The site on Ferrous iron transport protein A from Spirochaetota poses a mixed chemical problem: nonpolar side chains and glycines lie among arginines and glutamates, so a binder must cover a greasy surface while accommodating both kinds of charge. The binder here is an antibody Fv, with heavy (HC) and light (LC) chains each numbered sequentially rather than by an antibody scheme. Every structure, and every gain, loss or lack of change, is a computed estimate and not a measurement.

Target: MSLEALEKGKRAVVARIEGGLYAREKLLELGVVPGVPVRKLQGGRNGTVLVEVLGSQVMIGHGLAAKVMLG

Starting Fv: VH: EVQLVESGAEVKKPGSSVKVSCMASGGSFRLSIISWVRQAPGQGLEWMGGILIIKGITNYAQKFQGRVTITADASTSTVYMELSSLRSEDTAVYYCARINDLYSPDTWTFGMGVWGQGTTVTVSS VL: QSALTQPASLSGSPGQSITISCSGSSSDVGSLALLSWYQQHPGKAPKLIIYDVSNRPSGVSDRLSGSKSGTTASLTISGLQAEDEADYYCSSVAGPFATVFGGGTKLTVL

This is the structural model for those sequences.
């Protein structure tokens, strides 16, 4: 299941990143890396998602959120 | 390609501190997550803490909170672990490990795939 | 965070299959999260052999496989060989890039 598909209010741990180097580096800069818990605060299938990660709220485009696989 | 080389063995007295270094070569230091794991003689692996270098964020195991400090020096590609107020039960091998690999040809995932050789720290009176 | 429970020791004969268990708590969200296995020979650093329950890093034999059912993860070694004699640790995520290890299993090949 991807971060894009995660239900609002749910928590999960990032299991892996399936994107290429650009996706990995952008997500790393936001603190969205394997082994880090995330909680979806807002967002839908076609829009950006708002997540809580490492004590901050960050906006992630739906394309990047689809590459974040949860465990 | 990615390698972690740790500093040499240490003999310390109770109440002192030790600072173990972990020098990374290969890969991108800035994009690393480095973990410290120790193993007392005849015992299992025990996670101590880690650092997400790009953001400078550390997380420490509850057991070591207040005694362990993990820092990074980008100019030397080196991570340090300092453990204070040493006791005899701190006698162990101290490993650094890289817990992710941004440039892996496989899927970027969680796991300690690269380990230092270990640093033996002996605490004795 | 929940402890990970492993048997302290196991033994098997060359050519057999053995399974090492790693149990977490069913009440702990994230118990067995990103469950990994490490192999450690005496005097050596641990080696990652399984990540995210069932995936093998490059260079790890396909005789080693991982699985999970409920709150128990399993490492299965088929075609047991002398080189498989080692200590085995499971681990899971215990917080932001934080890890908890099981107590370890000493595998003896007789």
């Amino acid at each position: 299941m991807s971060l894009e598909a995660l239900e609002k209010g749910k928590r999960a741990v990032v299991a892996r990143i399936e994107g290429g180097l650009y996706a990995r580096e952008k997500l790393l800069e936001l603190g969205v890396v394997p082994g880090v818990p995330v909680r979806k605060l807002q967002g839908g299938r076609n829009g950006t998602v708002l997540v809580e990660v490492l004590g901050s709220q960050v906006m992630i485009g739906h394309g990047l959120a689809a590459k974040v696989m949860l465990g | 390609e990615v390698q972690l080389v740790e500093s040499g063995a240490e003999v310390k007295k109770p109440g002192s501190s030790v600072k173990v270094s972990c020098m990374a070569s290969g890969g991108s230091f800035r994009l690393s997550i480095i973990s410290w794991v120790r193993q007392a003689p005849g015992q299992g692996l025990e996670w101590m803490g880690g650092i997400l270098i790009i953001k400078g964020i550390t997380n420490y195991a509850q057991k070591f909170q207040g005694r362990v400090t993990i820092t990074a020096d980008a100019s030397t590609s080196t991570v340090y672990m300092e453990l204070s107020s040493l006791r005899s039960e701190d006698t162990a091998v101290y490993y650094c490990a890289r817990i992710n690999d941004l440039y892996s040809p496989d899927t970027w995932t969680f796991g300690m795939g690269v380990w230092g050789q270990g640093t033996t720290v002996t605490v004795s009176s | 965070q929940s402890a990970l429970t492993q048997p302290a020791s196991l033994s098997g004969s060359p050519g057999q299959s053995i399974t090492i268990s790693c149990s977490g708590s069913s009440s702990d969200v994230g118990s067995l999260a990103l469950l990994s296995w490490y192999q450690q020979h005496p005097g050596k650093a641990p080696k990652l052999i399984i990540y995210d329950v069932s995936n093998r890093p490059s260079g790890v034999s396909d005789r080693l496989s991982g699985s999970k059912s409920g709150t128990t993860a399993s490492l299965t070694i088929s075609g047991l060989q002398a080189e498989d004699e080692a200590d085995y640790y499971c681990s899971s995520v215990a917080g932001p890039f934080a890890t908890v290890f099981g107590g370890g299993t000493k595998l003896t090949v007789l």

Each variant is built on and compared with the reference, the best design up to that point, which is initially the starting Fv.

With LC L34→W + V93→F + F97→L, predicted binding is much weaker. In the reference, LC L34 rests on target V13 and A15, V93 lies against target G35, and F97 forms a backbone hydrogen bond with that glycine. The variant has no reliable pose; crowding by the larger rings is plausible but unproven.

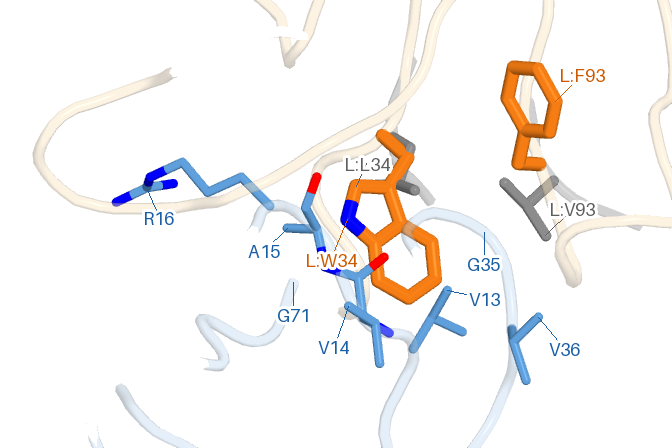
LC L34→W + V93→F overlaid on the reference pose near target V13, A15 and G35, with old side chains gray, new ones orange and target residues blue. Only one of the repeated predictions is pictured each time, with dashes for its possible hydrogen bonds; some don't hold up in repeat predictions, and the text doesn't count them.

HC L52→R + I54→M + LC L34→K is predicted to be severely damaging. HC L52 grazes target L28 and L54, while HC I54 covers target L28 and E29. Two swaps bring charge to largely nonpolar contacts, which may be costly, but no dependable pose emerges to confirm this.

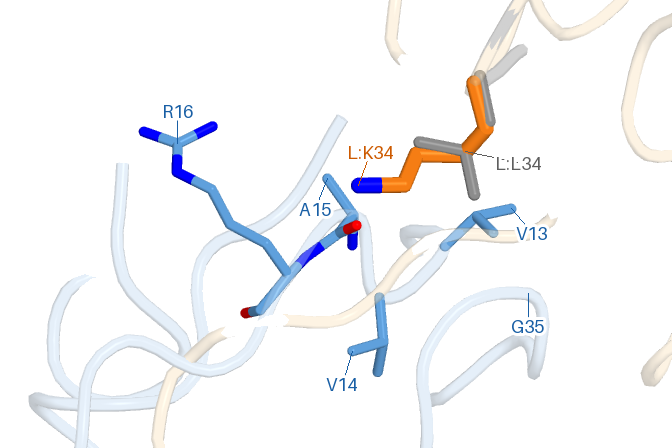
LC L34→K overlaid on the reference pose near target V13 and A15.

HC L31→Y + Y103→W is predicted to be tolerated, with essentially no change. HC Y31 keeps the leucine's contacts with target E25 and L28 and adds a hydrogen bond to E25, whereas HC W103 loses the tyrosine's contact with target L21. The effects may cancel, and the reference stands.

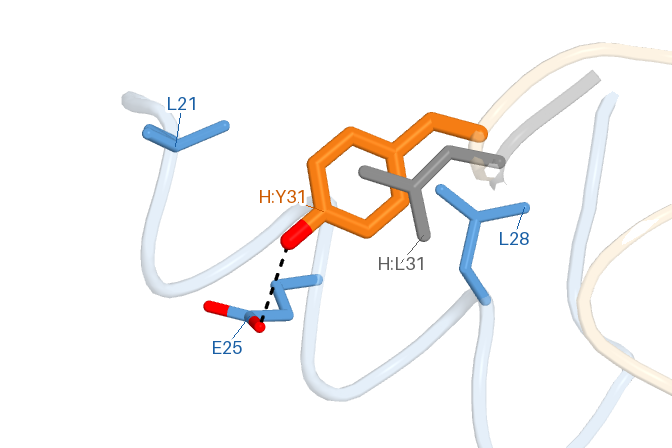
HC L31→Y beside target L21, E25 and L28.

The modelled interaction gets far weaker with HC K55→Y + LC L34→D. The swaps remove a lysine that hydrogen-bonds to the target E29 backbone and put a carboxylate where leucine meets target V13 and A15. Either could matter, and the pose is too uncertain to interpret.

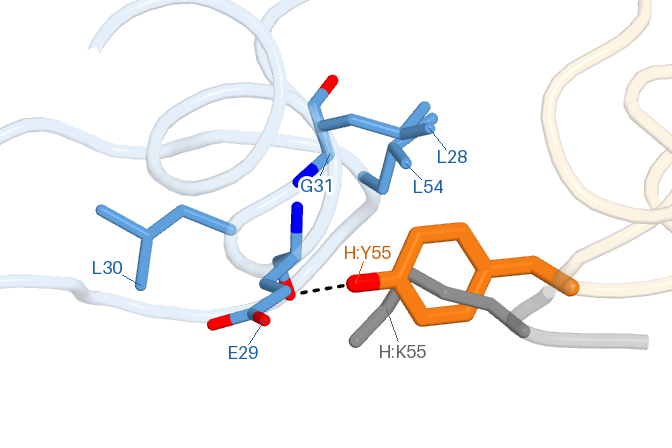
HC K55→Y near target E29, L30 and G31.

For HC L102→Y + W108→Q + LC F97→Q, predicted affinity falls sharply, and no credible pose is found. In the reference, HC L102 touches target L21 and R24, and HC W108 spans target I17, R24, L28, V33 and P34. Glutamine probably suits that broad, mostly nonpolar patch poorly, although the swaps cannot be separated.

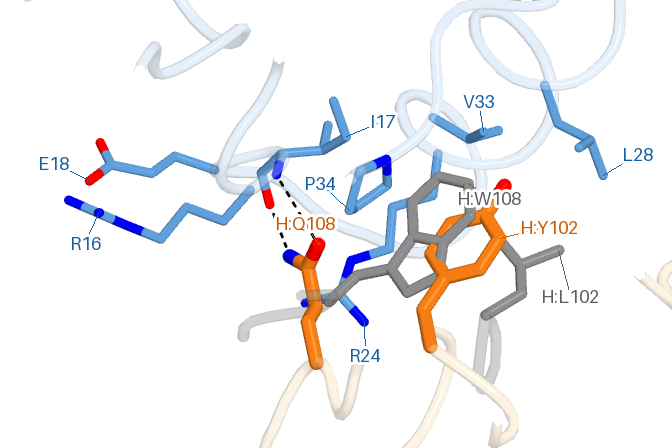
HC W108→Q + L102→Y near target I17, R24, L28 and P34.

HC I33→V + W108→F is predicted to be advantageous and becomes the reference. HC F108 retains the tryptophan's contacts, including a backbone hydrogen bond with target I17, while the shortened HC residue 33 now only brushes target V33. HC L52 and K55 gain packing on target L28 and E29 respectively, although LC D52 loses its salt bridge to target R16. The smaller side chains may let the neighbouring loop settle closer.

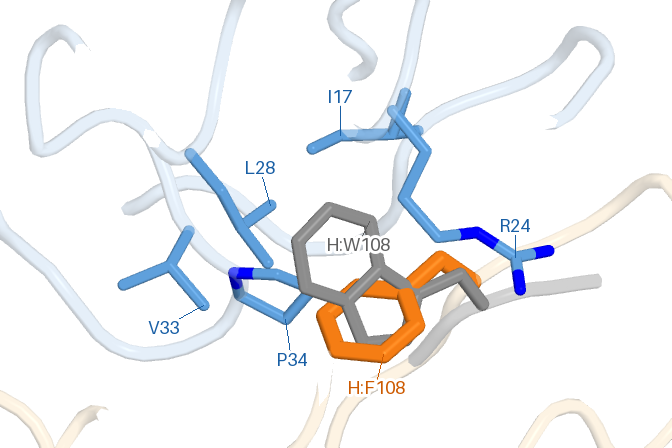
HC W108→F among target I17, R24, L28, V33 and P34.

HC F110→L makes predicted binding weaker. Phenylalanine covers target P34 and G35, but leucine reaches only P34. HC L52 picks up target V33, apparently too little compensation in this setting.

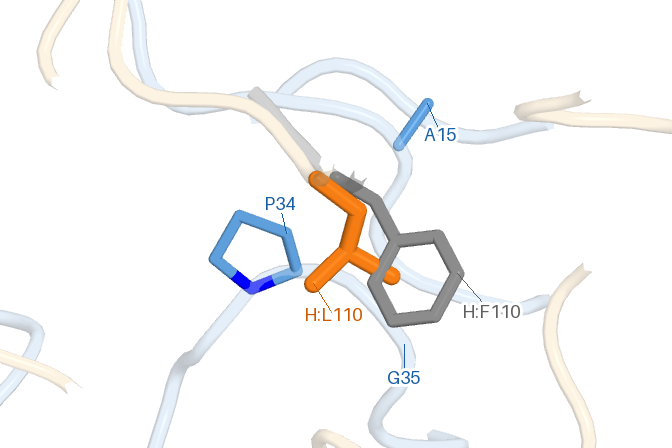
HC F110→L beside target P34 and G35.

With HC I99→D + F110→L + LC A33→Y, predicted affinity rises, and all three swaps are carried forward. LC Y33 reaches target V13, which alanine does not, while HC residue 99 makes no lasting target contact before or after. HC L52, LC L34 and LC F97 gain target V33, P34 and L54 respectively. Because HC L110 again covers only P34 and is unfavorable alone, the benefit presumably comes from its companions or the combination.

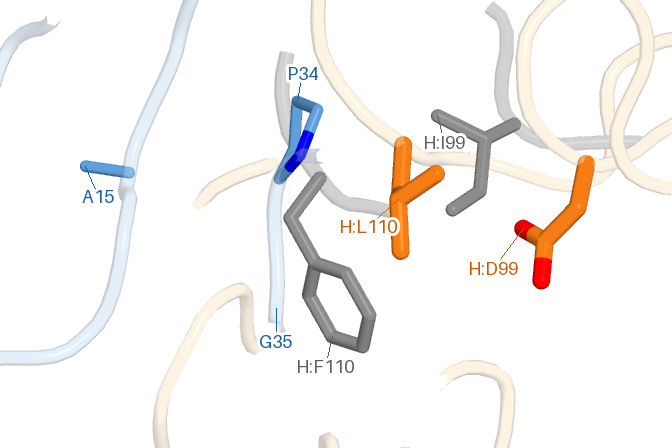
HC F110→L + I99→D with target A15, P34 and G35.

HC K55→H + F108→T leaves the modelled interaction much weaker. Histidine preserves the hydrogen bond to the target E29 backbone but not the packing on E29. HC T108 merely grazes target R24, giving up the ring's packing and the bond to target I17. The backbone bond from HC D106 to target G19 and the bond from HC T109 to target A15 also go, suggesting a loosened CDR-H3.

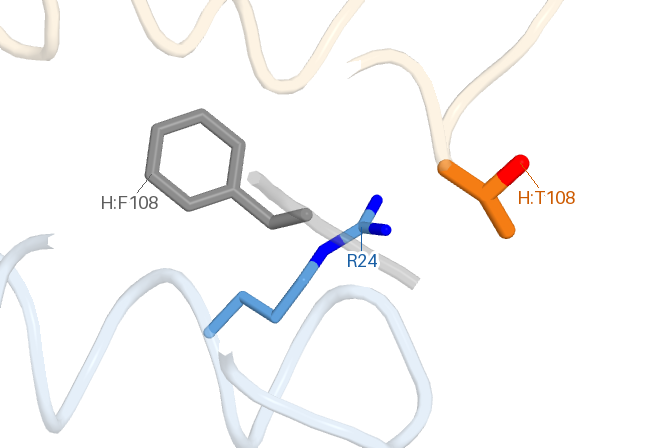
HC F108→T near target R24, with the reference overlaid on the new pose.

Predicted affinity falls steeply for HC I54→T + P105→Y + F108→G. HC T54 keeps target L28 but loses E29, and HC residue 105 remains marginal. HC G108 still bonds to the target I17 backbone but has no side chain to pack, so that bond alone seems insufficient. HC R30 also loses its salt bridge to target E29.

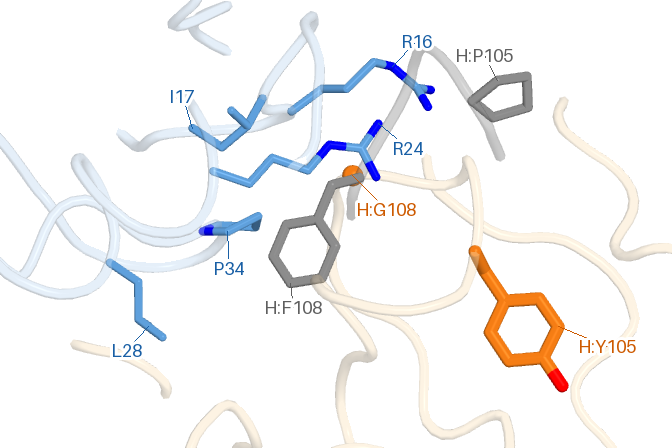
HC F108→G + P105→Y near target I17, R24, L28 and P34.

HC F108→D is predicted to be highly damaging. Aspartate scarcely reaches target R24, the pose shifts, and the hydrogen bonds to target A15, I17 and G19 disappear. This lone swap supports the inference that the position needs a large nonpolar side chain, despite the nearby arginine.

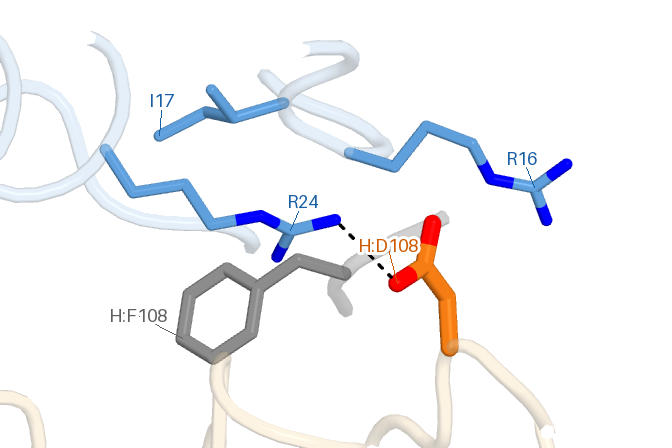
HC F108→D near target R16, I17 and R24, with the reference overlaid on the new pose.

Under HC I54→W, predicted binding is far weaker. Tryptophan keeps target E29 but loses L28, and the packing of HC K55 on E29 and LC Y33 on target V13 lapses. The indole is probably too bulky to sit where isoleucine does.

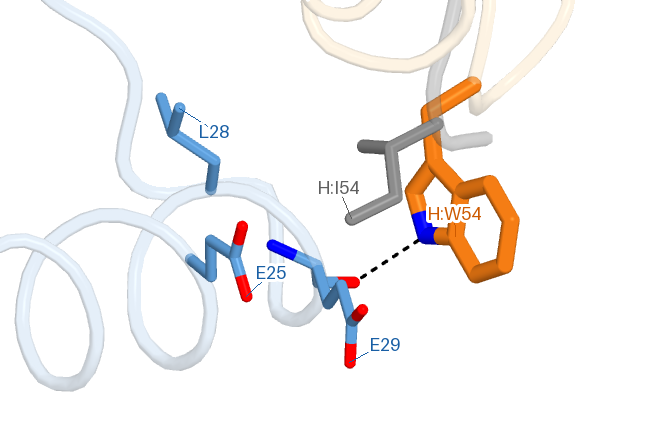
HC I54→W beside target E25, L28 and E29.

HC T107→D makes the modelled interaction much weaker. Aspartate keeps threonine's packing on target R16 and adds a salt bridge to it, but also lies close to target E18. Repulsion from that glutamate, together with the cost of desolvating a carboxylate, may outweigh the new ion pair.

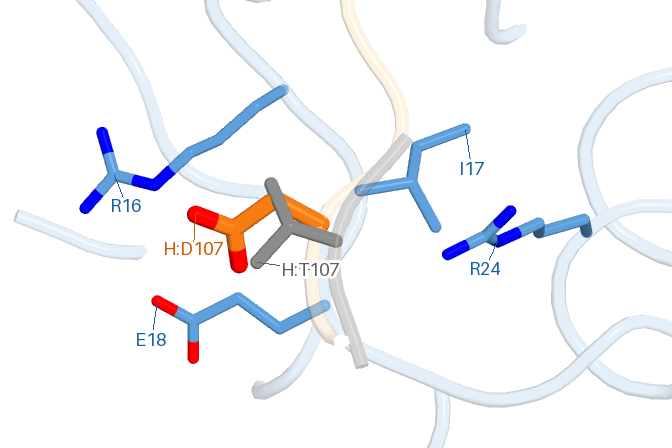
HC T107→D near target R16 and E18.

Predicted affinity falls with HC I54→L. Both isomers contact target L28 and E29, so the local contacts do not explain the loss. Elsewhere, HC R30 releases target E29 and LC F97 releases target L54, hinting that side-chain shape here positions other parts of the Fv.

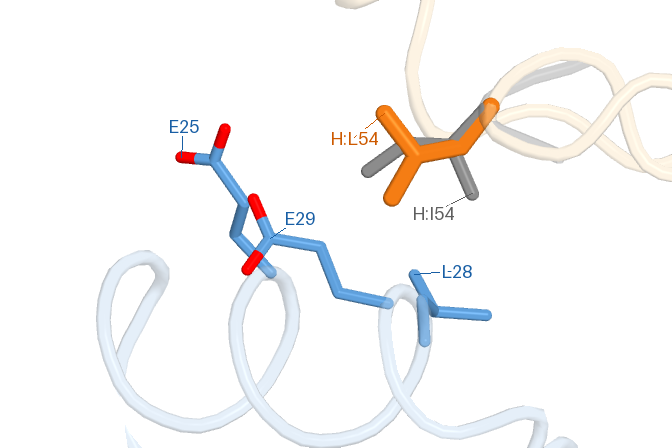
HC I54→L beside target E25, L28 and E29.

HC S104→T + T109→L is predicted to be very damaging. HC residue 104 loses its faint contact with target R24. HC T109 bonds to the target A15 backbone and packs on R16, whereas leucine lands on target L28, V33 and P34 in a shifted pose. HC L52, I54 and K55 each lose a contact, so the new packing seems to come at their expense.

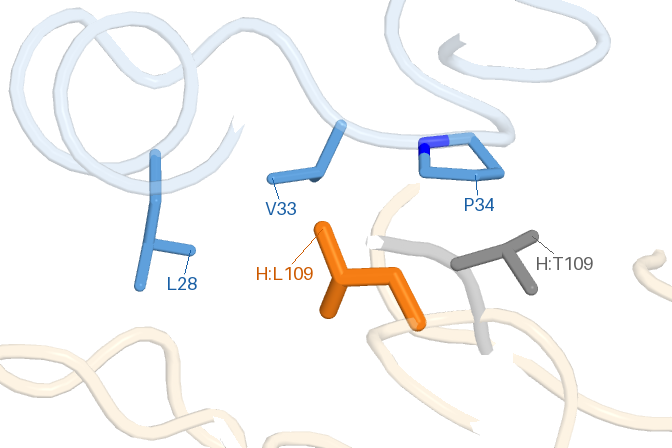
HC T109→L near target L28, V33 and P34, with the reference overlaid on the new pose.

With HC T109→V, predicted binding is weaker. Valine has nearly threonine's shape and still packs on target R16, but lacks the hydroxyl, and the bond to target A15 is lost. That hydrogen bond is the likeliest reason threonine is preferred.

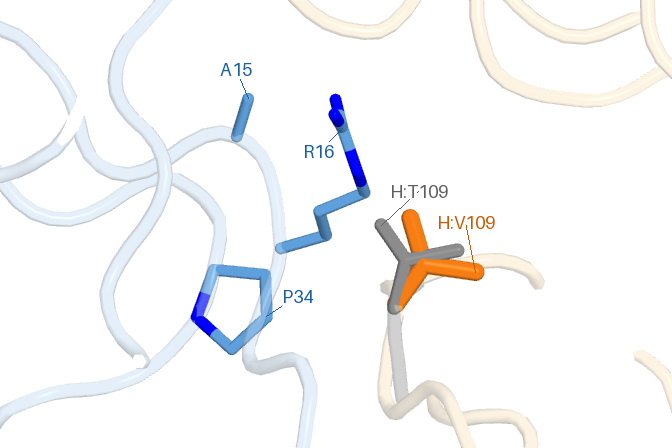
HC T109→V beside target A15, R16 and P34.

For HC R30→P + I54→V + LC P96→V, the modelled interaction gets far weaker. Proline forfeits the arginine's salt bridges to target E25 and E29, and HC V54 only skims target L28. LC V96 adds target V36 and P37 to the proline's contact with target L54, but the losses along the target helix appear to dominate.

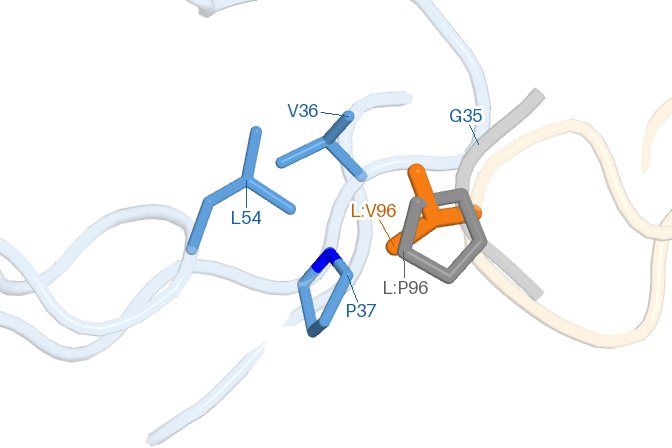
LC P96→V near target V36, P37 and L54.

LC F97→I makes predicted binding stronger and is retained. Phenylalanine packs on target V33, V36 and L54, whereas isoleucine only brushes the two valines. HC L102 gains packing on target R24, and LC L34 loses target P34. The contacts do not readily explain the improvement, though relief of crowding is possible.

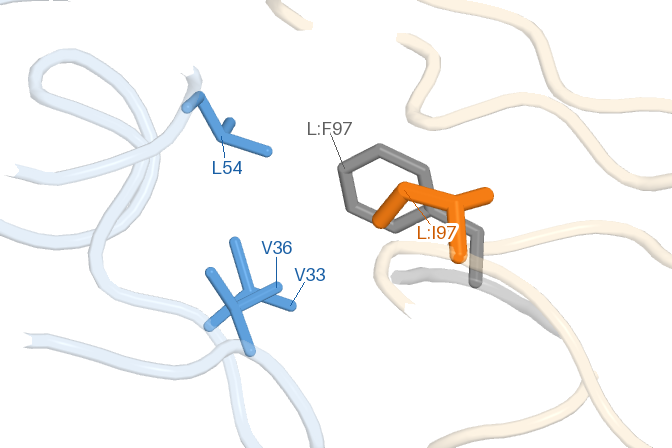
LC F97→I near target V33, V36 and L54.

The best design overall carries HC I33→V + I99→D + W108→F + F110→L + LC A33→Y + F97→I. Its predicted binding is much stronger than that of the starting Fv, and its interface is modelled with confidence.

Final Fv: VH: EVQLVESGAEVKKPGSSVKVSCMASGGSFRLSVISWVRQAPGQGLEWMGGILIIKGITNYAQKFQGRVTITADASTSTVYMELSSLRSEDTAVYYCARDNDLYSPDTFTLGMGVWGQGTTVTVSS VL: QSALTQPASLSGSPGQSITISCSGSSSDVGSLYLLSWYQQHPGKAPKLIIYDVSNRPSGVSDRLSGSKSGTTASLTISGLQAEDEADYYCSSVAGPIATVFGGGTKLTVL

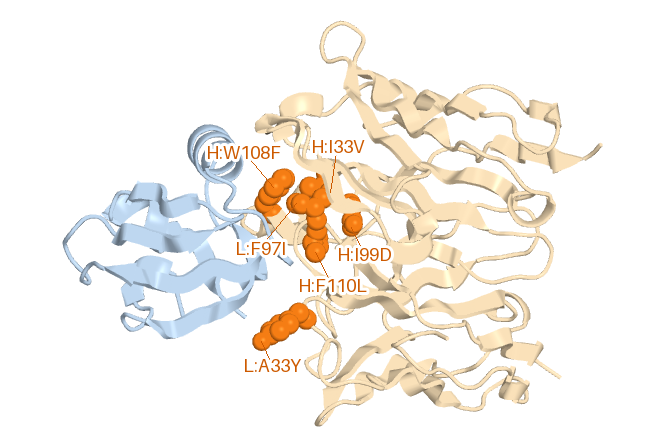
The final complex, with the target pale blue, the binder pale orange and side chains that differ from the start as orange spheres.

The predictions favor an aromatic side chain at HC 108, with phenylalanine covering target I17, R24, L28 and P34, flanked by threonines: a neutral one at HC 107 against target R16, and one at HC 109 bonding to the target A15 backbone. Along the target helix, they favor isoleucine at HC 54 over both tryptophan and leucine. The best design also keeps HC R30 paired with target E25 and E29, HC K55 bonded to the E29 backbone, and leucines at HC 31 and 52 on target L28, although none of these is tested alone. On the light chain, isoleucine is preferred to phenylalanine at 97, while Y33 and L34 provide nonpolar cover for target V13 and A15, again with support only from combined swaps.

The models disfavor small or charged residues at HC 108, an acid at HC 107 beside target E18, and loss of the hydroxyl at HC 109. An added salt bridge or extra packing is no assurance of stronger predicted binding when it brings like charges together or displaces neighbouring contacts.